Client: A phenylalanine between two serines marks this site on bacterial acyl carrier protein.

The target is: MSSELRDKIIQFIYDEYVDDGTEVDDNTPLISSGLVDSFSMVSLKMYLEQEFEIEIDDDEASTEEFETVSRIQSLVNRKLQERQ

The starting minibinder is: NEFNVSEEELKARRKVVKRLMKEVLARKGGDPEDMKLLAYLKVAFRMGIPSERVEKVIEKLAKDPDLKEVVKVVAKLAPSEKFAELIRKVLEQQ

Co-folded model of the target and the binder:
């Protein structure tokens, strides 16, 4: 079920990047809002690759792909399906 | 969890590391390279992942005394022995 993957991603975002009471849901802007700054995109990529045992290319780790939890979830699901 | 460490304790340790990194960056003026290296170490600490990339990040951080102290705290708080051993090994070589 994709809700488990979503919950893991949201919890990671809260744990690592949210210092105040900012609410994060599936559509909260992460990169453009400054919640996850561009210096942190490498560490976010590393988390996703290790947590879900996938490989994300550098050109896939873009501000557009990481902008929301929903987009990150879609990317992860796509990479999981490619492991055939 | 590993070795008696509760999820609440792990969460508390991550908060300590996060706060320490913010404090050090504020003192040092927020150098973008330092921010990038510390962000990487923070996530590696959470995941407990020893790797060649982590070793290089630690080596770079250890060259600055203020950042080296952060690395030492991360090693003390790490719940993964493999990760802690990697840090200690790198620090001994510095």
């Amino acid at each position: 079920m994709s809700s488990e993957l979503r919950d893991k991603i949201i919890q990671f975002i809260y744990d690592e990047y949210v210092d105040d009471g900012t609410e994060v849901d599936d559509n909260t802007p992460l990169i453009s809002s400054g919640l996850v700054d561009s210096f942190s995109m490498v560490s976010l990529k590393m988390y996703l690759e290790q947590e879900f045992e996938i490989e994300i290319d550098d050109d896939e780790a873009s501000t557009e792909e990481f902008e929301t939890v929903s987009r990150i979830q879609s990317l992860v699901n796509r990479k999981l399906q490619e492991r055939q | 969890n590993e070795f008696n460490v509760s999820e609440e304790e792990l969460k508390a340790r991550r908060k300590v590391v996060k706060r320490l990194m913010k404090e050090v960056l504020a003192r040092k003026g927020g150098d973008p390279e330092d921010m990038k290296l510390l962000a990487y170490l923070k996530v590696a600490f959470r995941m407990g992942i020893p790797s060649e990339r982590v070793e290089k990040v630690i080596e770079k951080l250890a060259k600055d005394p203020d950042l080296k102290e952060v690395v030492k705290v991360v090693a003390k708080l790490a719940p993964s022995e493999k990760f802690a051993e990697l840090i200690r090994k790198v620090l001994e070589q510095q």

Consultant: That is the target's F39, near a hydrophobic stretch including V42, M46 and Y47, and the acidic D15, E16 and D19. The binder meets them with its first two helices. Every structure and outcome here comes from comparing computed predictions, not from measurement.

Client: Does M35->Q with V43->A favour binding or disfavour it?

Consultant: Disfavours it, by prediction. The binder's M35 rests on target F39, and its V43 on target F12, S43, M46 and Y47. The new design has no reliable pose, perhaps because both replacements remove hydrophobic surface.

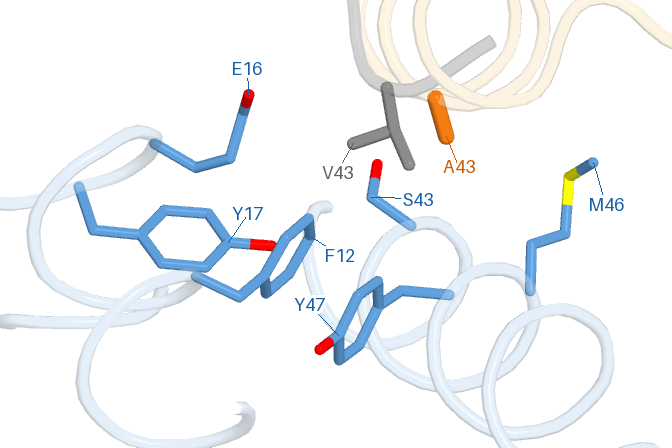
V43->A near target F12, S43, M46 and Y47, with the old side chain gray, the new orange and target residues blue. These views use one predicted model apiece and draw its polar contacts as dashes; the text counts only contacts that most of the models share.

Client: Suppose K36->Y and Y40->F are present. Is this a poorer binder?

Consultant: Yes, predicted poorer. Binder K36 grazes target F39 and V42, while Y40 lies against target V42 and M46. The variant cannot be placed confidently, so the cause stays unclear.

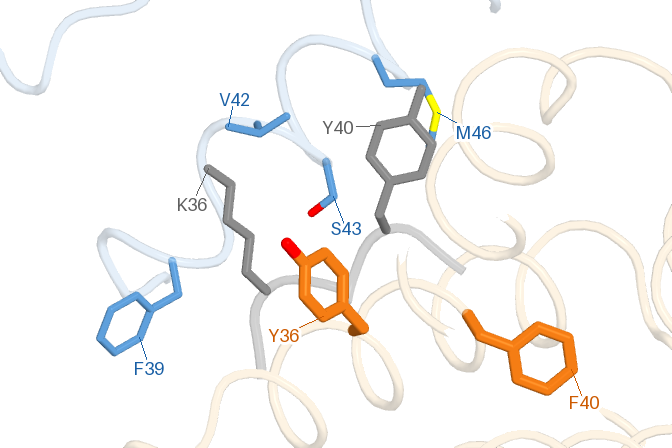
K36->Y and Y40->F laid onto the earlier pose, near target F39, V42 and M46.

Client: With A44->Y and I49->N, is the complex more or less stable?

Consultant: About equally stable, as modelled. Where alanine only brushes target M46, Y44 packs against target Q50 and hydrogen-bonds to it. But N49 loses isoleucine's contact with Q50, and binder R46 stops packing on target E16. Gains and losses may cancel.

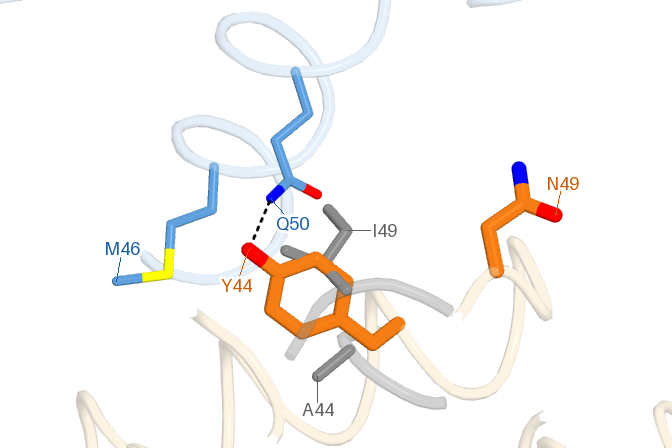
A44->Y and I49->N beside target M46 and Q50.

Client: Could Y40->A weaken the interaction?

Consultant: Unlikely; it is predicted to strengthen it, and this design becomes the current lead. Alanine keeps tyrosine's contact with target M46 but gives up V42. The binder's M35, L38 and A39 gain packing on target V42, F39 and M46 respectively, though its R46 loses packing on E16. Removing the ring probably lets the helix settle closer.

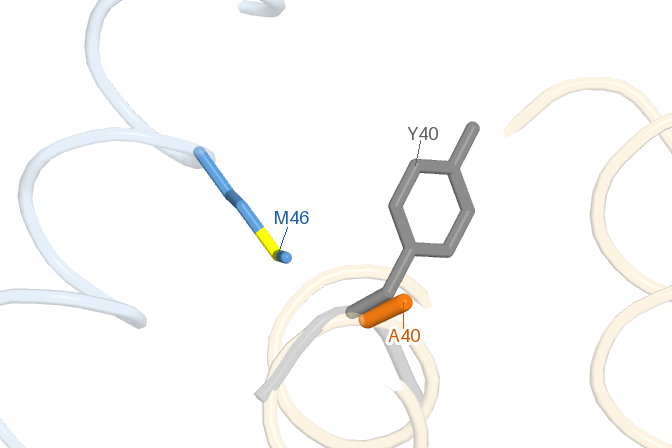
Y40->A beside target M46, with the old binder laid onto the new pose.

Client: True or false: A40->P with M47->R outperforms the current lead.

Consultant: False, it is predicted to underperform badly, with no dependable pose. Binder A40 touches target M46, and M47 spans target Y47, Q50 and E51. Proline may distort the helix, and arginine puts charge where methionine packs; either could be responsible.

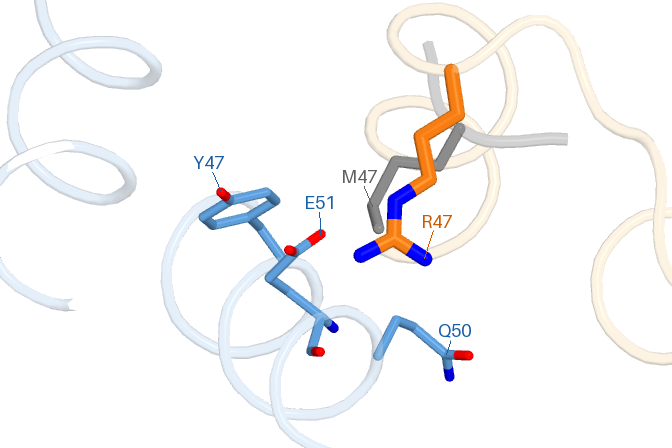
M47->R laid onto the earlier pose, near target Y47, Q50 and E51.

Client: Is K11->F with M47->E predicted to be the better binder?

Consultant: No, predicted far worse, and its placement is uncertain. Binder K11 hardly reaches target D15, whereas M47 is well packed. Glutamate near the target's E51 could be repelled, though this pair doesn't isolate it.

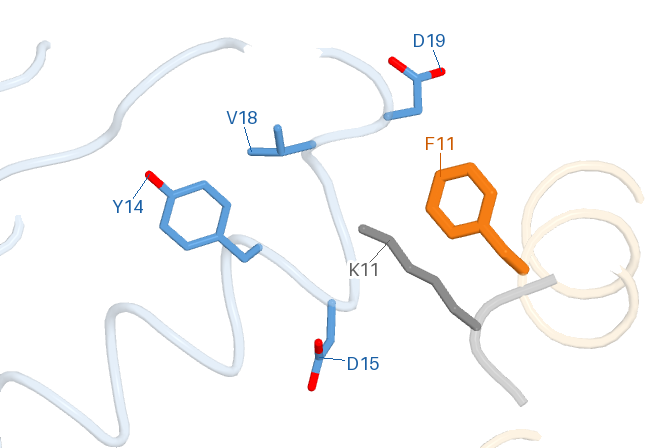
K11->F near target Y14, D15, V18 and D19.

Client: Does K22->R with A40->I favour binding or disfavour it?

Consultant: Disfavours it, in the model. Binder K22 pairs with target D37 and leans on F39; arginine pairs with D19 instead. I40 reaches target V42 as well as M46. The pose shifts, and despite gains elsewhere, binder M21 and L25 leave F39. Uncovering that ring may be the cost.

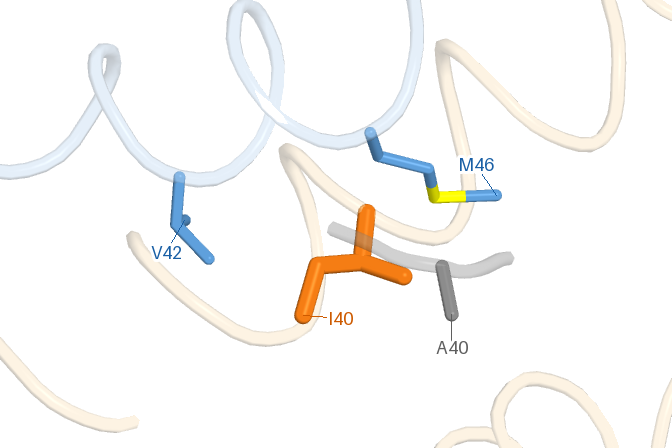
A40->I beside target V42 and M46.

Client: Suppose K18->R is present. Does the binder become poorer?

Consultant: No, it is predicted about as good as before. Both side chains hydrogen-bond to the backbone of target E16. Arginine adds packing on target Y17 and a salt bridge to D19 without evident benefit, so the current lead stands.

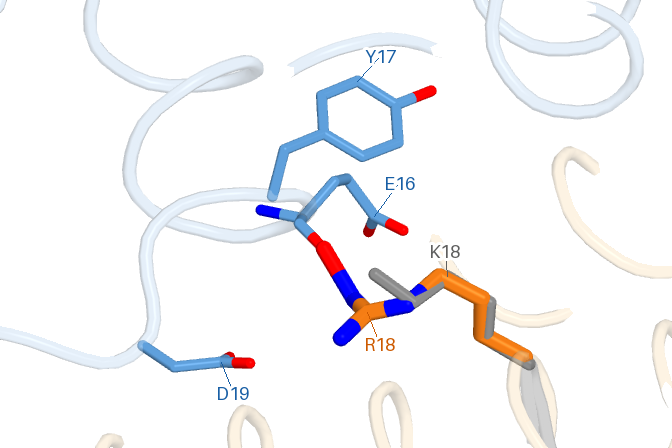
K18->R near target E16, Y17 and D19.

Client: If P32->F goes in, is the complex more or less stable?

Consultant: Less stable, by prediction. In the current lead, P32 of the second helix makes no lasting target contact, and the variant has no trustworthy pose. Contacts don't explain this result.

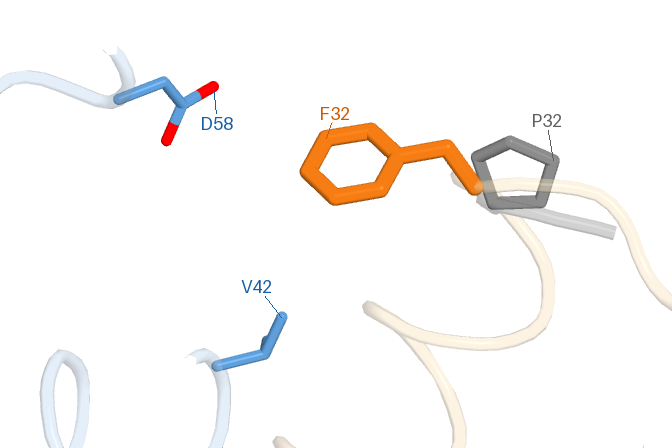
P32->F near target V42 and D58.

Client: Could K11->Y with V43->L weaken the interaction?

Consultant: Unlikely; it is expected to stay similar. Y11 packs on target D15, which lysine only skims. L43 keeps valine's contacts with target M46 and Y47, trading S43 for Q50. That patch seems to tolerate a slightly larger aliphatic group, but neither replacement is kept.

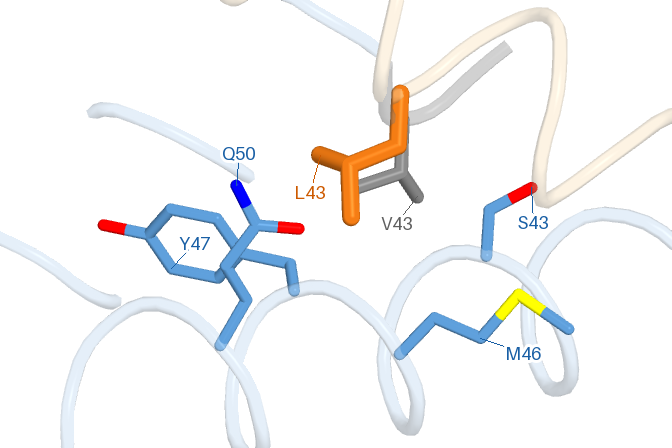
V43->L among target S43, M46, Y47 and Q50.

Client: True or false: K18->R with K42->Y outperforms the current lead.

Consultant: True, as predicted, and both carry forward. Binder K42 has a salt bridge to target E16 and touches F39; tyrosine instead hydrogen-bonds to E16 and packs against it. R18 keeps the backbone hydrogen bond, packs on E16 and takes over the salt bridge. Since K18->R alone ties, the tyrosine seems to supply the gain, perhaps in partnership with arginine.

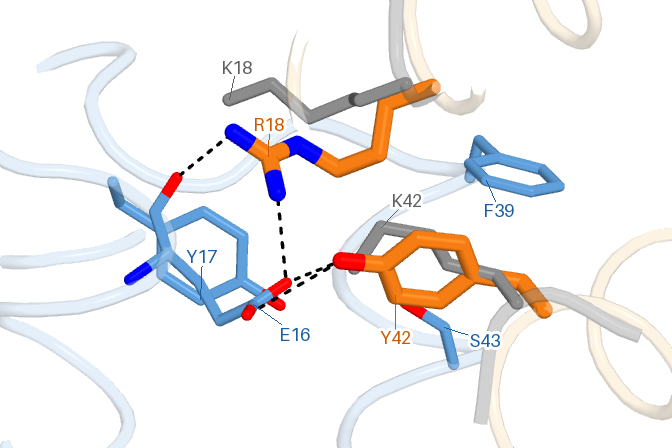
K18->R and K42->Y near target E16, Y17 and F39.

Client: Is P32->F with F83->L predicted to be the better binder?

Consultant: Yes, predicted better, and both join the current lead. F32 lies against target D58, where proline has no steady contact. Binder position 83, in the fifth helix, engages the target with neither side chain. P32->F alone fares worse on the earlier lead, so the difference may come from L83 or from having R18 and Y42 in place.

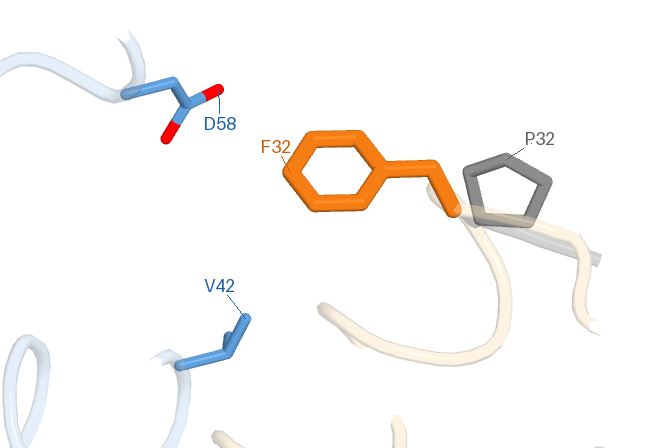
P32->F beside target V42 and D58.

Client: Does F3->Y favour binding or disfavour it?

Consultant: Neither, the prediction suggests. In this binder loop neither ring holds on to the target, so the added hydroxyl presumably finds no partner there. F3 stays.

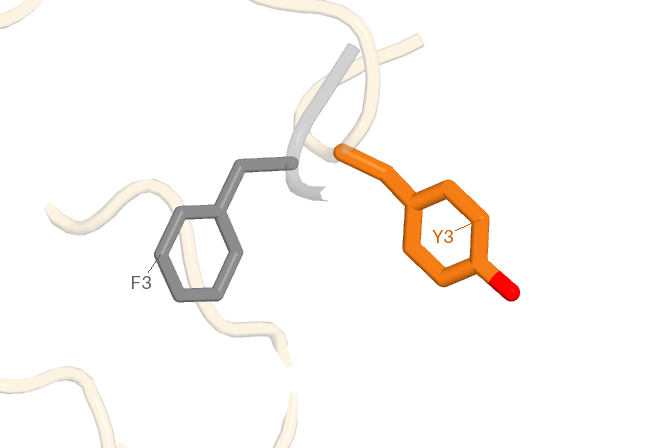
F3->Y, with no target residue close enough to draw.

Client: Suppose M35->F and L38->Y are present. Is this a poorer binder?

Consultant: Yes, predicted much poorer. Binder M35 covers target F39 and V42, while phenylalanine keeps only F39. Binder position 38 merely grazes F39 either way. Rigid rings may fit this surface less well than aliphatic chains.

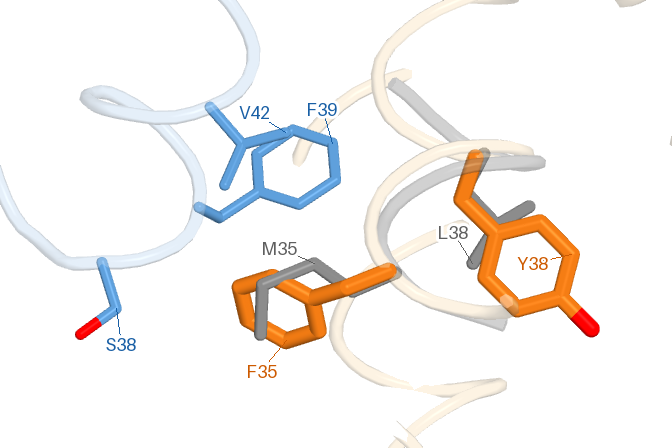
M35->F and L38->Y near target S38, F39 and V42.

Client: With P50->V and E85->K, is the complex more or less stable?

Consultant: More stable, as computed, and both are kept. Neither binder position, 50 in a loop or 85 in the fifth helix, steadily contacts the target before or after. The neighbouring I49 gains packing on target Q50. Removing proline may free the loop, and added positive charge may suit this acidic target, but the two effects can't be separated.

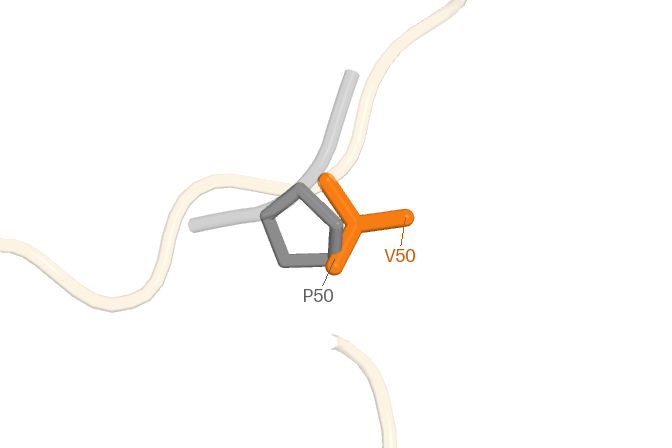
P50->V, with no target residue near enough to show.

Client: Could M21->F with A39->Y weaken the interaction?

Consultant: Yes, it is predicted to weaken it greatly, leaving no convincing pose. Binder M21 rests on target F39, and the binder's A39 nestles against target V42, S43 and M46. Tyrosine probably overfills that space, though F21 may also crowd the interface.

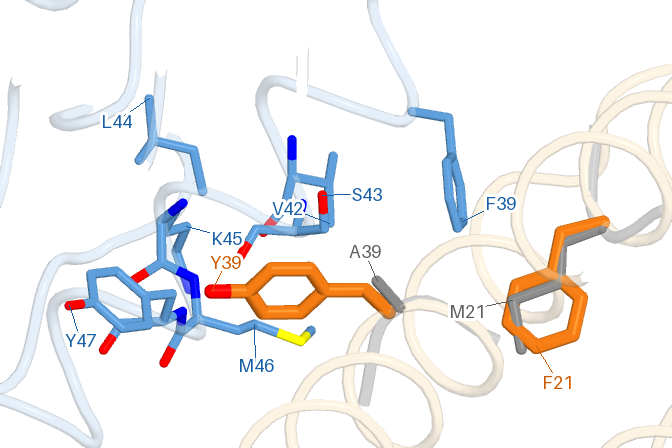
M21->F and A39->Y laid onto the earlier pose, near target F39, V42, S43 and M46.

Client: True or false: E8->A outperforms the current lead.

Consultant: False, the two are predicted to tie. This first-helix position has no persistent target contact as glutamate or alanine, and E8 remains.

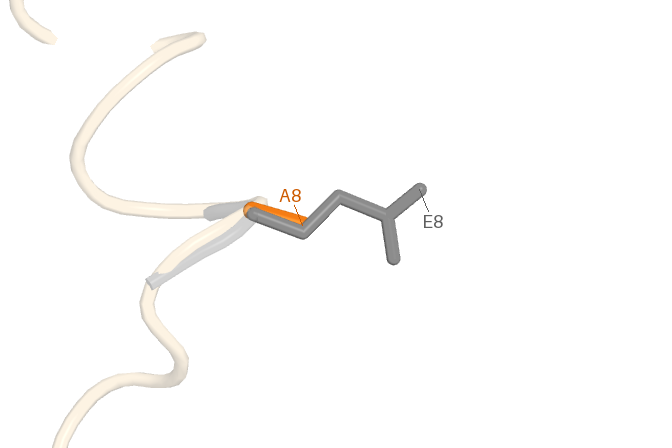
E8->A, with no target residue within drawing range.

Client: Is M35->V with Y42->R predicted to be the better binder?

Consultant: No, predicted far worse. V35 still touches target F39 and V42. R42 exchanges tyrosine's hydrogen bond and packing for a salt bridge to target E16, while binder R18 moves its bridge from E16 to D19. The arginines may compete, and valine is shorter and less suited to helices than methionine.

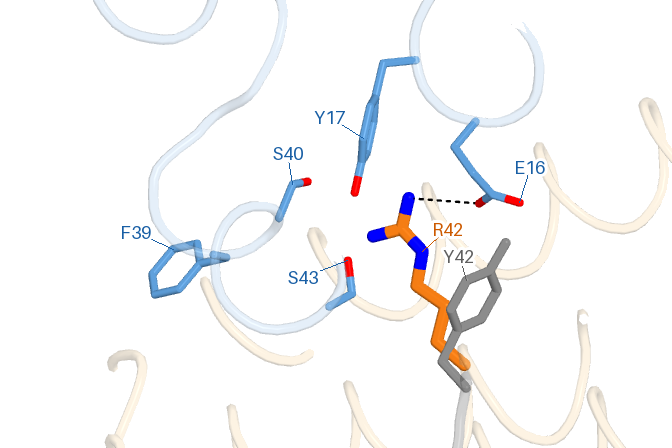
Y42->R near target E16, Y17, F39 and S43.

Client: Which design comes out best overall?

Consultant: The one carrying K18->R, P32->F, Y40->A, K42->Y, P50->V, F83->L and E85->K. It is predicted to bind far better than the start, with a confidently modelled interface.

Its sequence is: NEFNVSEEELKARRKVVRRLMKEVLARKGGDFEDMKLLAALYVAFRMGIVSERVEKVIEKLAKDPDLKEVVKVVAKLAPSEKLAKLIRKVLEQQ

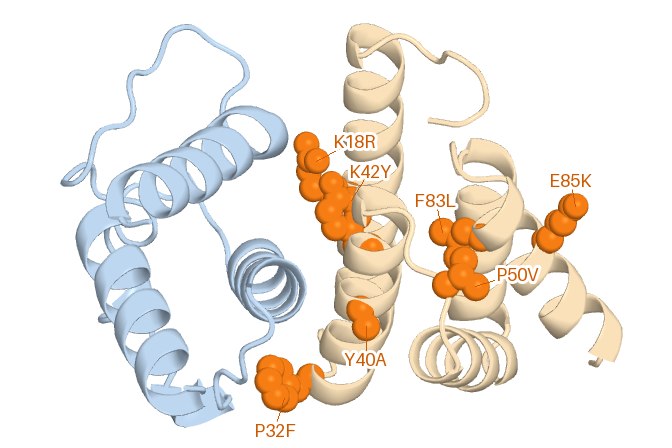
The whole complex, with the target pale blue, the binder pale orange and side chains differing from the start as orange spheres.

Client: What does this target want from a binder?

Consultant: The predictions favour hydrophobic cover with a basic rim. The binder's M21, L25 and M35 surround target F39, while its V43, M47 and I49 follow the target helix from S43 to E51. Between them, alanine is favoured at binder position 40, and probably at 39.

On the rim, binder R14, R18 and R46 form salt bridges with target E16, where the neutral, hydrogen-bonding Y42 appears a better companion than another positive charge. Binder R46, K15, K22 and K36 pair with target D15, D19, D37 and D58 respectively.

The predictions go against designs that put charge at binder position 47, replace M35, or add bulk at 39 or 40, although most of that evidence comes from paired replacements. Phenylalanine at binder position 32 is favoured only in combination, so a replacement is best judged alongside the residues it will accompany.